The target was a DUF1918 domain-containing protein, possibly just one domain of it: MFQAGDEVRITSCEDDPRATGRTGRIVDEVPPGPLTGGRWTVNGISLFIGPALCHTHELRKTGRRRPR

The starting binder was an antibody Fv with these heavy and light variable domains: VH: EVQLVQSGAEVKKPGESLKISCKGSGYFFPGYSIGWVRQMPGKGLEWMGDIFPAHSFTYYSEKFKVQVTISADKSISTAYLQWSSLKASDTAMYYCARIEHKMLFAMDYWGQGTLVTVSS VL: DIVMTQTPLSLSVTPGQPASISCRSSQSLLLSGGKTFLHWYLQKPGQSPQLLIYEASKRAEGVPDRFSGSGSGTDFTLKISRVEAEDVGVYYCMQTLQMPYTFGQGTKVEIK

Modelled complex:
Amino acid sequence: MFQAGDEVRITSCEDDPRATGRTGRIVDEVPPGPLTGGRWTVNGISLFIGPALCHTHELRKTGRRRPR
Amino acid sequence: EVQLVQSGAEVKKPGESLKISCKGSGYFFPGYSIGWVRQMPGKGLEWMGDIFPAHSFTYYSEKFKVQVTISADKSISTAYLQWSSLKASDTAMYYCARIEHKMLFAMDYWGQGTLVTVSS
Amino acid sequence: DIVMTQTPLSLSVTPGQPASISCRSSQSLLLSGGKTFLHWYLQKPGQSPQLLIYEASKRAEGVPDRFSGSGSGTDFTLKISRVEAEDVGVYYCMQTLQMPYTFGQGTKVEIK
């Protein structure tokens, strides 16, 4: 389970392929959409892309925190 | 049916403030970024920045970062583009567009545009 | 910033004849895994731009099959197999690989 401020590595990203291989910060869990359960909002990935909506299986904790 | 409806044309003087709007309907507004695009008279298209309304995350082209503020009110499905002090060089057509992640961030639906005229 | 360069900037076409528009990016728009961050828009006279082609080659909903896109890496082409009167306007390529997102200068297509 993730908490806001967890640093994660994005191991794959269906929502935004530009994010794959990068790290970012967990913002929140997005409520379930019409298709399935929720995703995690990940931000702070790079200066060149916006936030990504990632499934739990697409993320791995780095063990570090980014409070903001 | 997805629609983006923009506020009407504006005629302003240099130094005045302005806030134009873009209202989305027919889809889940907070889940899609809204981009703003400038088209100066007789010129091409320029991406100004975008906002992800669910969290109000905003991203600006460096050219426009100091010039404008992008915001949204997701409770009324509306995005905004705002100037604190207009210049004559801000005279342009301004479009909003929905950004679709599944189309690799293509702008799949566009507003009708808001003409802003700034003259002394 | 990624610079997008279109050629020609203006094109005059006899109705029913083909048209071809080139777009070149200053760096590759191809991501590992085969995704290409290149899109085409048409702005008809007096109208908002509309999405025509996304991901270099995929037609947007409602776009006639006389429009096709191709290319890879840095070199992209939009083709209209037989130009019709309703195809007049300015065509723009756009990259979304990285912010700031950038457009080509536009190619104006006219009927002669």

The site comprised the target's charged loop and helix at Asp15 to Arg18, the segment from Phe48 to Leu53, and a neighbouring surface including Val27, Asp28, Thr41 and Asn43. Numbering runs sequentially along each chain, and binder residues are marked heavy or light. No binder here was made or tested, and all structures and binding effects are predictions.

The first trial was heavy Phe57Thr in CDR-H2, where the ring had rested against target Val27, Asn43 and Pro51. Taken alone, this variant was predicted to bind far less tightly than the start, which served as the reference until a variant bettered it. No reliable pose emerged, but a small threonine probably could not cover the same surface.

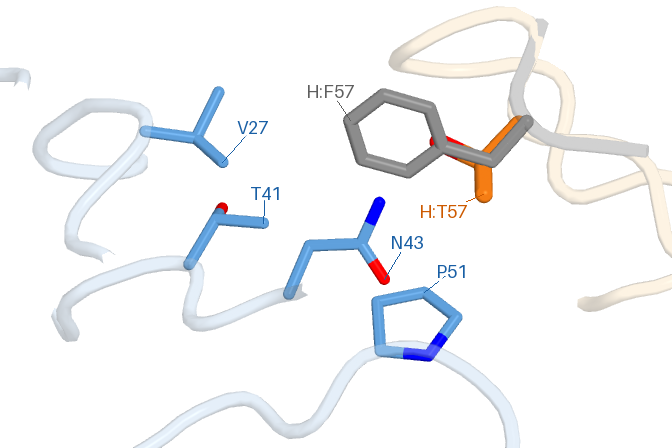
Heavy Phe57Thr is laid onto the reference pose, with the old side chain gray, the new one orange, and target Val27, Thr41, Asn43 and Pro51 blue. Dashes in these pictures mark polar contacts in a single prediction; the text goes by what most predictions agree on, which may be fewer bonds.

Heavy His101Arg changed a CDR-H3 residue that had touched and hydrogen-bonded to target Asp15. Scoring suggested far better binding, and the variant became the reference. Arginine formed a salt bridge with target Asp15, hydrogen-bonded to the Pro51 backbone and lay against Leu53. Its charge and length apparently let it engage two parts of the site at once.

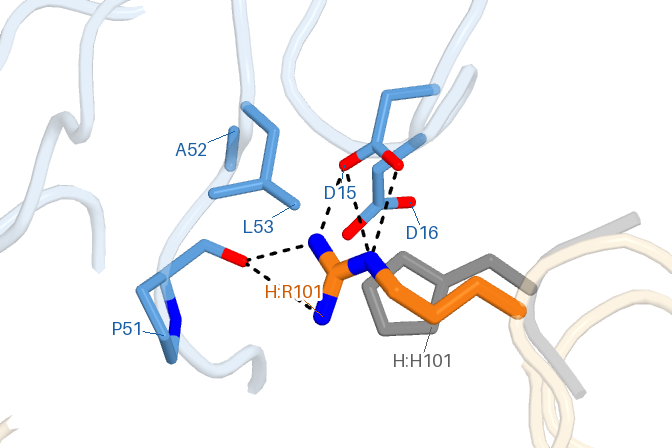
Heavy His101Arg is shown with target Asp15, Pro51 and Leu53.

Light Leu31Phe/Thr96Leu altered a CDR-L1 leucine lying against target Pro17 and Arg18, and a CDR-L3 threonine whose backbone hydrogen-bonded to that arginine. In silico, the pair lowered affinity sharply and was dropped. The variant could not be placed with confidence. Extra bulk may have crowded target Arg18, though neither substitution could be blamed individually.

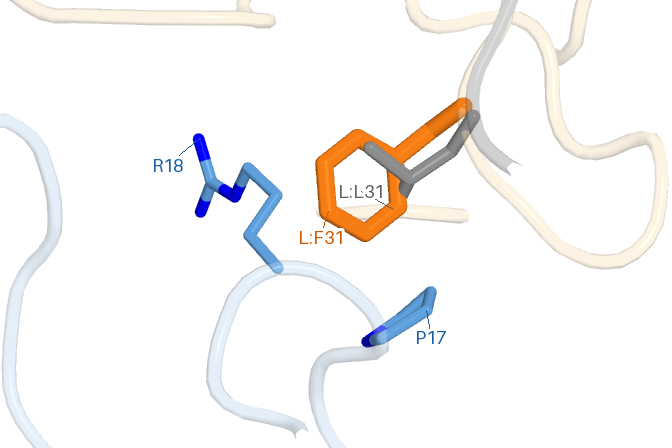
Light Leu31Phe is shown with target Pro17 and Arg18.

Light Met99Arg replaced a CDR-L3 methionine that had contacted target Phe48 and Ile49 and shared a backbone-to-backbone hydrogen bond with Phe48. In the calculations it appeared to boost binding, and it was carried forward. Arginine gave up target Ile49, kept the Phe48 interactions and hydrogen-bonded to the Gly50 backbone, as heavy Tyr59 now did too. A long side chain with a hydrogen-donating tip plausibly suited this loop's exposed backbone.

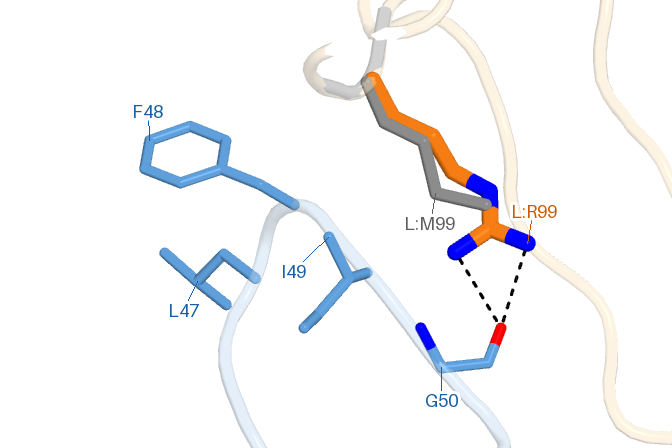
Light Met99Arg is shown beside target Leu47 to Gly50.

Light Leu31Val shortened the leucine that met target Pro17 and Arg18. Its predicted association was disfavored relative to the reference, so leucine stayed. Valine reached only Pro17, and light Tyr101 lost its hydrogen bond to target Arg18. New contacts from light Phe37 to that proline and light Leu97 to that arginine apparently did not make up for the shorter reach.

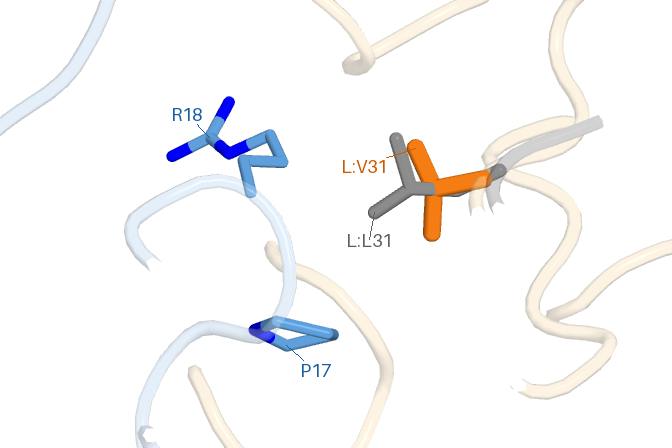
Light Leu31Val is shown with target Pro17 and Arg18.

The next trial was heavy Gly31Tyr/light Lys35His. The CDR-H1 glycine had made no lasting target contact, while the CDR-L1 lysine had touched target Pro17. Taken together, the substitutions were predicted to tighten binding, and both entered the reference. Tyrosine settled against target Val30, Pro31 and Leu53, and histidine kept the Pro17 contact. The added nonpolar packing was a plausible cause, but neither change was tried alone.

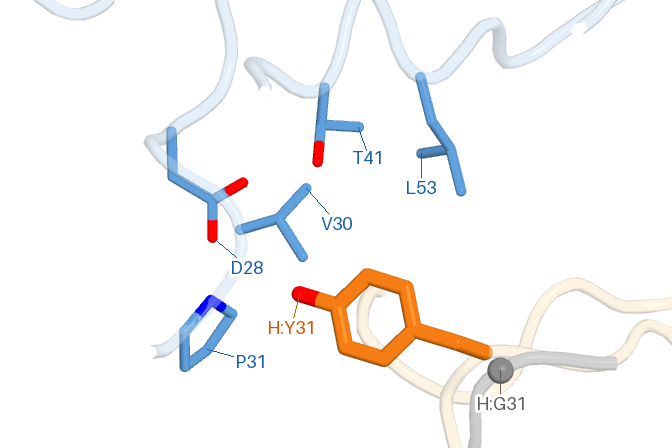
Heavy Gly31Tyr is shown with target Val30, Pro31 and Leu53.

Heavy His55Tyr/Phe105Tyr changed two rings. The CDR-H2 histidine had lain against target Val27 and Asp28, hydrogen-bonding to the latter, and the CDR-H3 phenylalanine had covered target Asp16 and Arg18. Scoring suggested much poorer binding, and neither was kept. Heavy Tyr55 added contact with target Thr41 but lost the Asp28 bond, while heavy Tyr105 gained a hydrogen bond to target Asp16. Target Arg18 bonded to the light Leu97 backbone instead of light Tyr101, and heavy Tyr59 lost its bond to target Gly50. Either substitution may have unsettled these polar contacts.

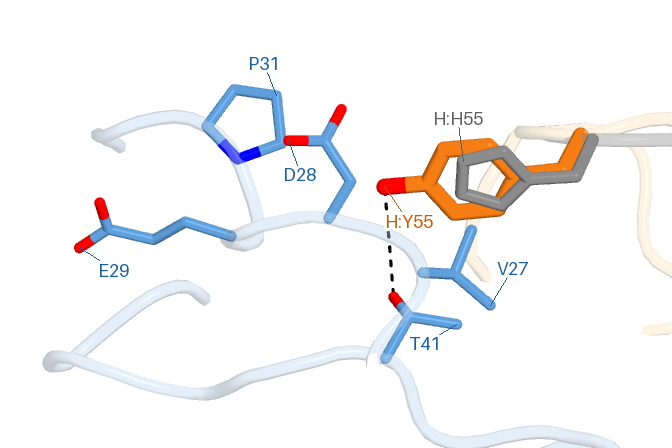
Heavy His55Tyr is shown with target Val27, Asp28 and Thr41.

Light Arg99Thr replaced the arginine that engaged target Phe48 and the Gly50 backbone. In silico, affinity fell, and arginine was retained. Threonine preserved the target Phe48 contacts and hydrogen-bonded to the Leu47 and Phe48 backbone, but neither it nor heavy Tyr59 bonded to target Gly50. Since methionine had also fared worse, arginine's reach to that glycine, or its charge, probably mattered.

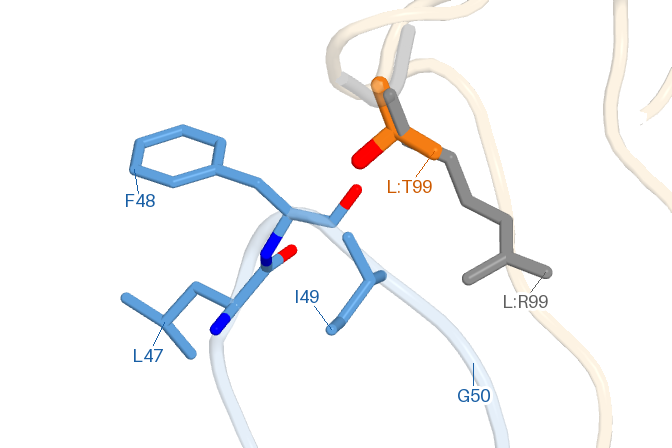
Light Arg99Thr is shown beside target Leu47 to Gly50.

Heavy Phe105Leu removed the ring lying over target Asp16 and Arg18. In the calculations it appeared to compromise binding severely, and it was set aside. Leucine only grazed target Arg18, which again traded light Tyr101 for light Leu97 as a bonding partner, and contacts shifted elsewhere across the site. A broad aromatic face probably supported that arginine in a way leucine could not.

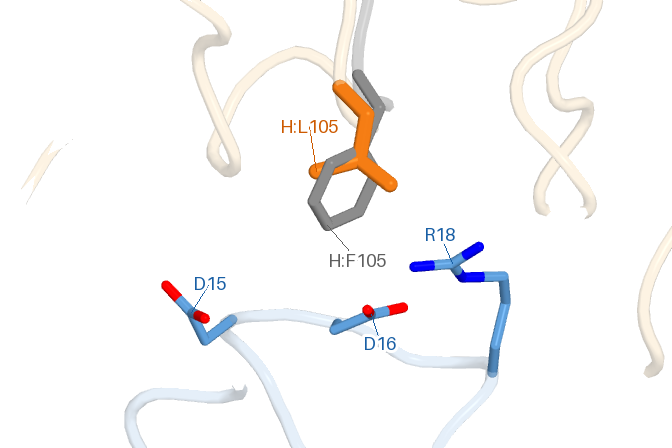
Heavy Phe105Leu is shown with target Asp15, Asp16 and Arg18.

Light Gln98Glu put a charge on a CDR-L3 residue that leaned on target Phe48. The modelled association was on par with the reference, which kept glutamine. Glutamate made the same contact, suggesting that the shape they share mattered more than charge.

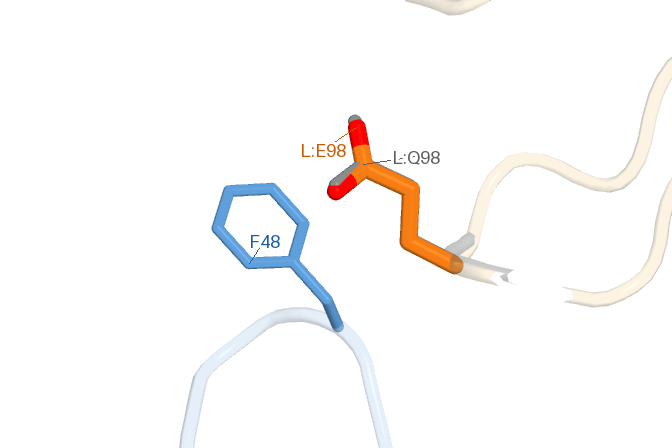
Light Gln98Glu is shown with target Phe48.

Heavy Phe57Glu returned to the ring against target Val27, Asn43 and Pro51. Taken alone, the variant was expected to bind less tightly than the reference and was not kept. Glutamate hydrogen-bonded to target Asn43 and still touched Pro51, but it lost Val27, and heavy Tyr59 lost its own bond to that asparagine. Together with the threonine result, this pointed to a preference for a large nonpolar side chain.

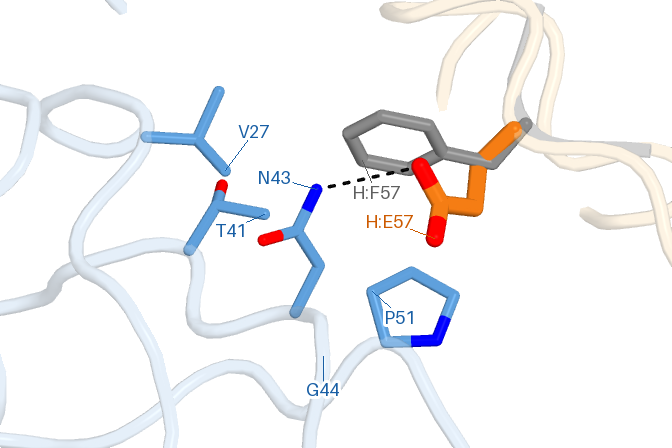
Heavy Phe57Glu is shown with target Val27, Asn43 and Pro51.

Heavy Arg101Val replaced the arginine spanning target Asp15, Pro51 and Leu53. Scoring suggested far poorer binding, so arginine remained. Valine merely touched target Asp15. Short and uncharged, it could supply neither the salt bridge nor the backbone hydrogen bond, both of which histidine had also lacked, and that probably explained the loss.

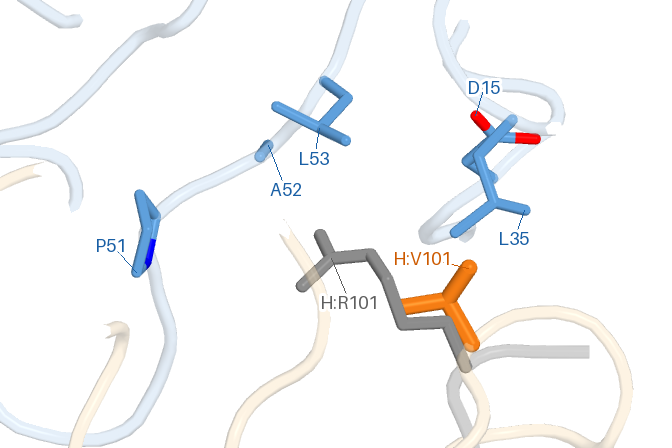
Heavy Arg101Val is shown with target Asp15, Pro51 and Leu53.

Light Thr96Ser trimmed the residue whose backbone bonded to target Arg18. In silico, affinity was essentially unaltered, and threonine stayed. Serine kept the bond, so the missing methyl group seemed dispensable.

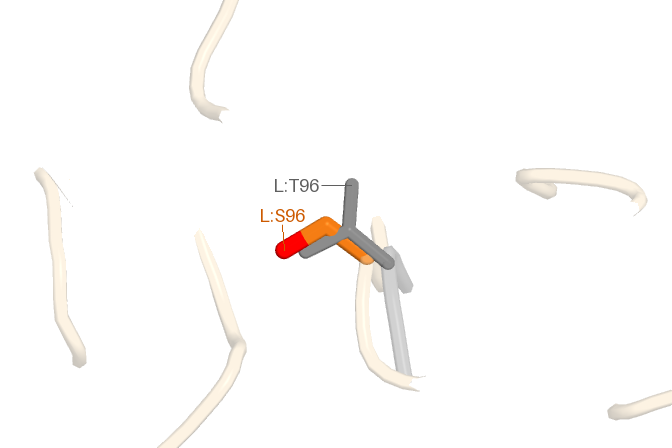
Light Thr96Ser is shown with no target residue near enough to draw.

Heavy Tyr59Ala removed a CDR-H2 side chain that had rested on target Gly50 and Pro51 and hydrogen-bonded to Asn43 and the Gly50 backbone. In the calculations it appeared roughly neutral, and the reference stood. Alanine made no lasting target contact, so the contacts did not explain the result. A well-connected residue is not necessarily an important one.

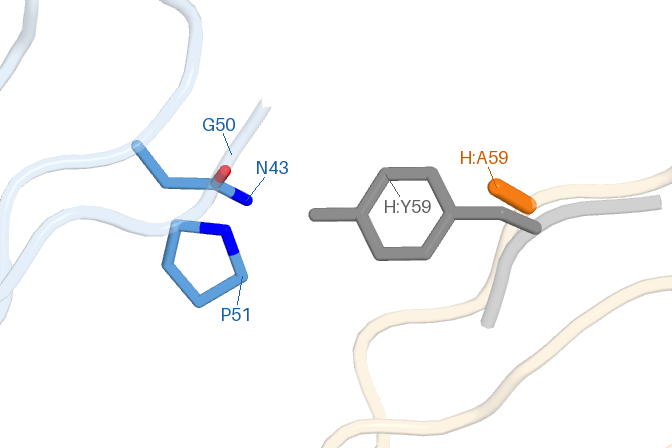
Heavy Tyr59Ala is shown with target Asn43, Gly50 and Pro51.

Light Leu97Val shortened a CDR-L3 residue that only brushed target Arg18 and Ile49. Its predicted association was on par with the reference, and it was not adopted. Valine's contacts were equally faint, suggesting that this side chain contributed little. Nearby, light Phe37 took over from light Leu31 against target Pro17.

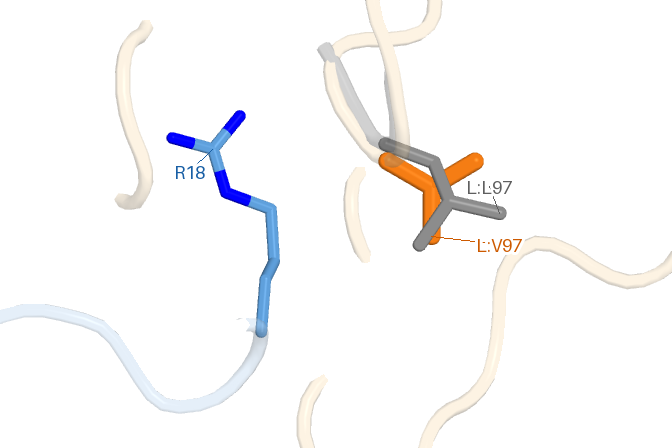
Light Leu97Val is shown with target Arg18.

Light Phe37Lys replaced a CDR-L1 ring that lay against target Arg18. Taken alone, the variant was predicted to bind far less tightly and was discarded. It gave no trustworthy pose, but lysine may have both removed the arginine's aromatic support and repelled its positive charge.

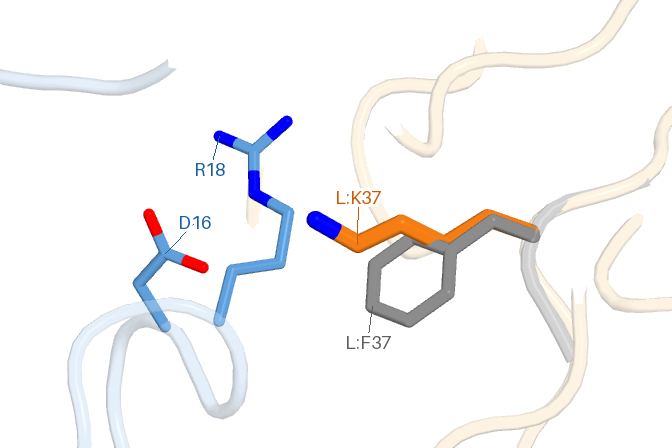
Light Phe37Lys is laid onto the reference pose beside target Asp16 and Arg18.

The best design overall carried heavy Gly31Tyr/His101Arg and light Lys35His/Met99Arg, had a confidently modelled interface, and was predicted to bind far better than the start: VH: EVQLVQSGAEVKKPGESLKISCKGSGYFFPYYSIGWVRQMPGKGLEWMGDIFPAHSFTYYSEKFKVQVTISADKSISTAYLQWSSLKASDTAMYYCARIERKMLFAMDYWGQGTLVTVSS VL: DIVMTQTPLSLSVTPGQPASISCRSSQSLLLSGGHTFLHWYLQKPGQSPQLLIYEASKRAEGVPDRFSGSGSGTDFTLKISRVEAEDVGVYYCMQTLQRPYTFGQGTKVEIK

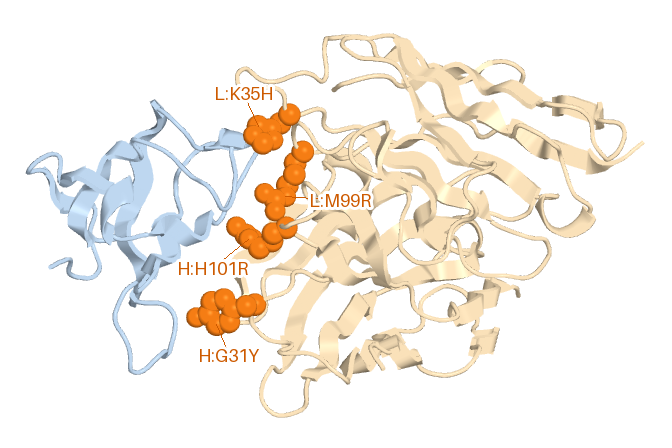
The whole final complex is shown with the target pale blue, the binder pale orange, and side chains that differ from the start as orange spheres.

The predictions favored a binder with arginine at heavy 101, pairing with target Asp15 and reaching the Pro51 backbone, and another at light 99, reaching the target Gly50 backbone. Around target Arg18 they favored phenylalanines at heavy 105 and light 37, with leucine at light 31. They also preferred phenylalanine at heavy 57, over target Val27 and Pro51, and supported heavy Tyr31 and light His35 as a pair.

Conservative changes at light 96, 97 and 98, and even alanine at heavy 59, made little predicted difference. The changes to avoid, on these predictions, were shortening either arginine or light Leu31, removing any of those three phenylalanine rings, and making the bulkier paired substitutions at light 31 and 96 or heavy 55 and 105.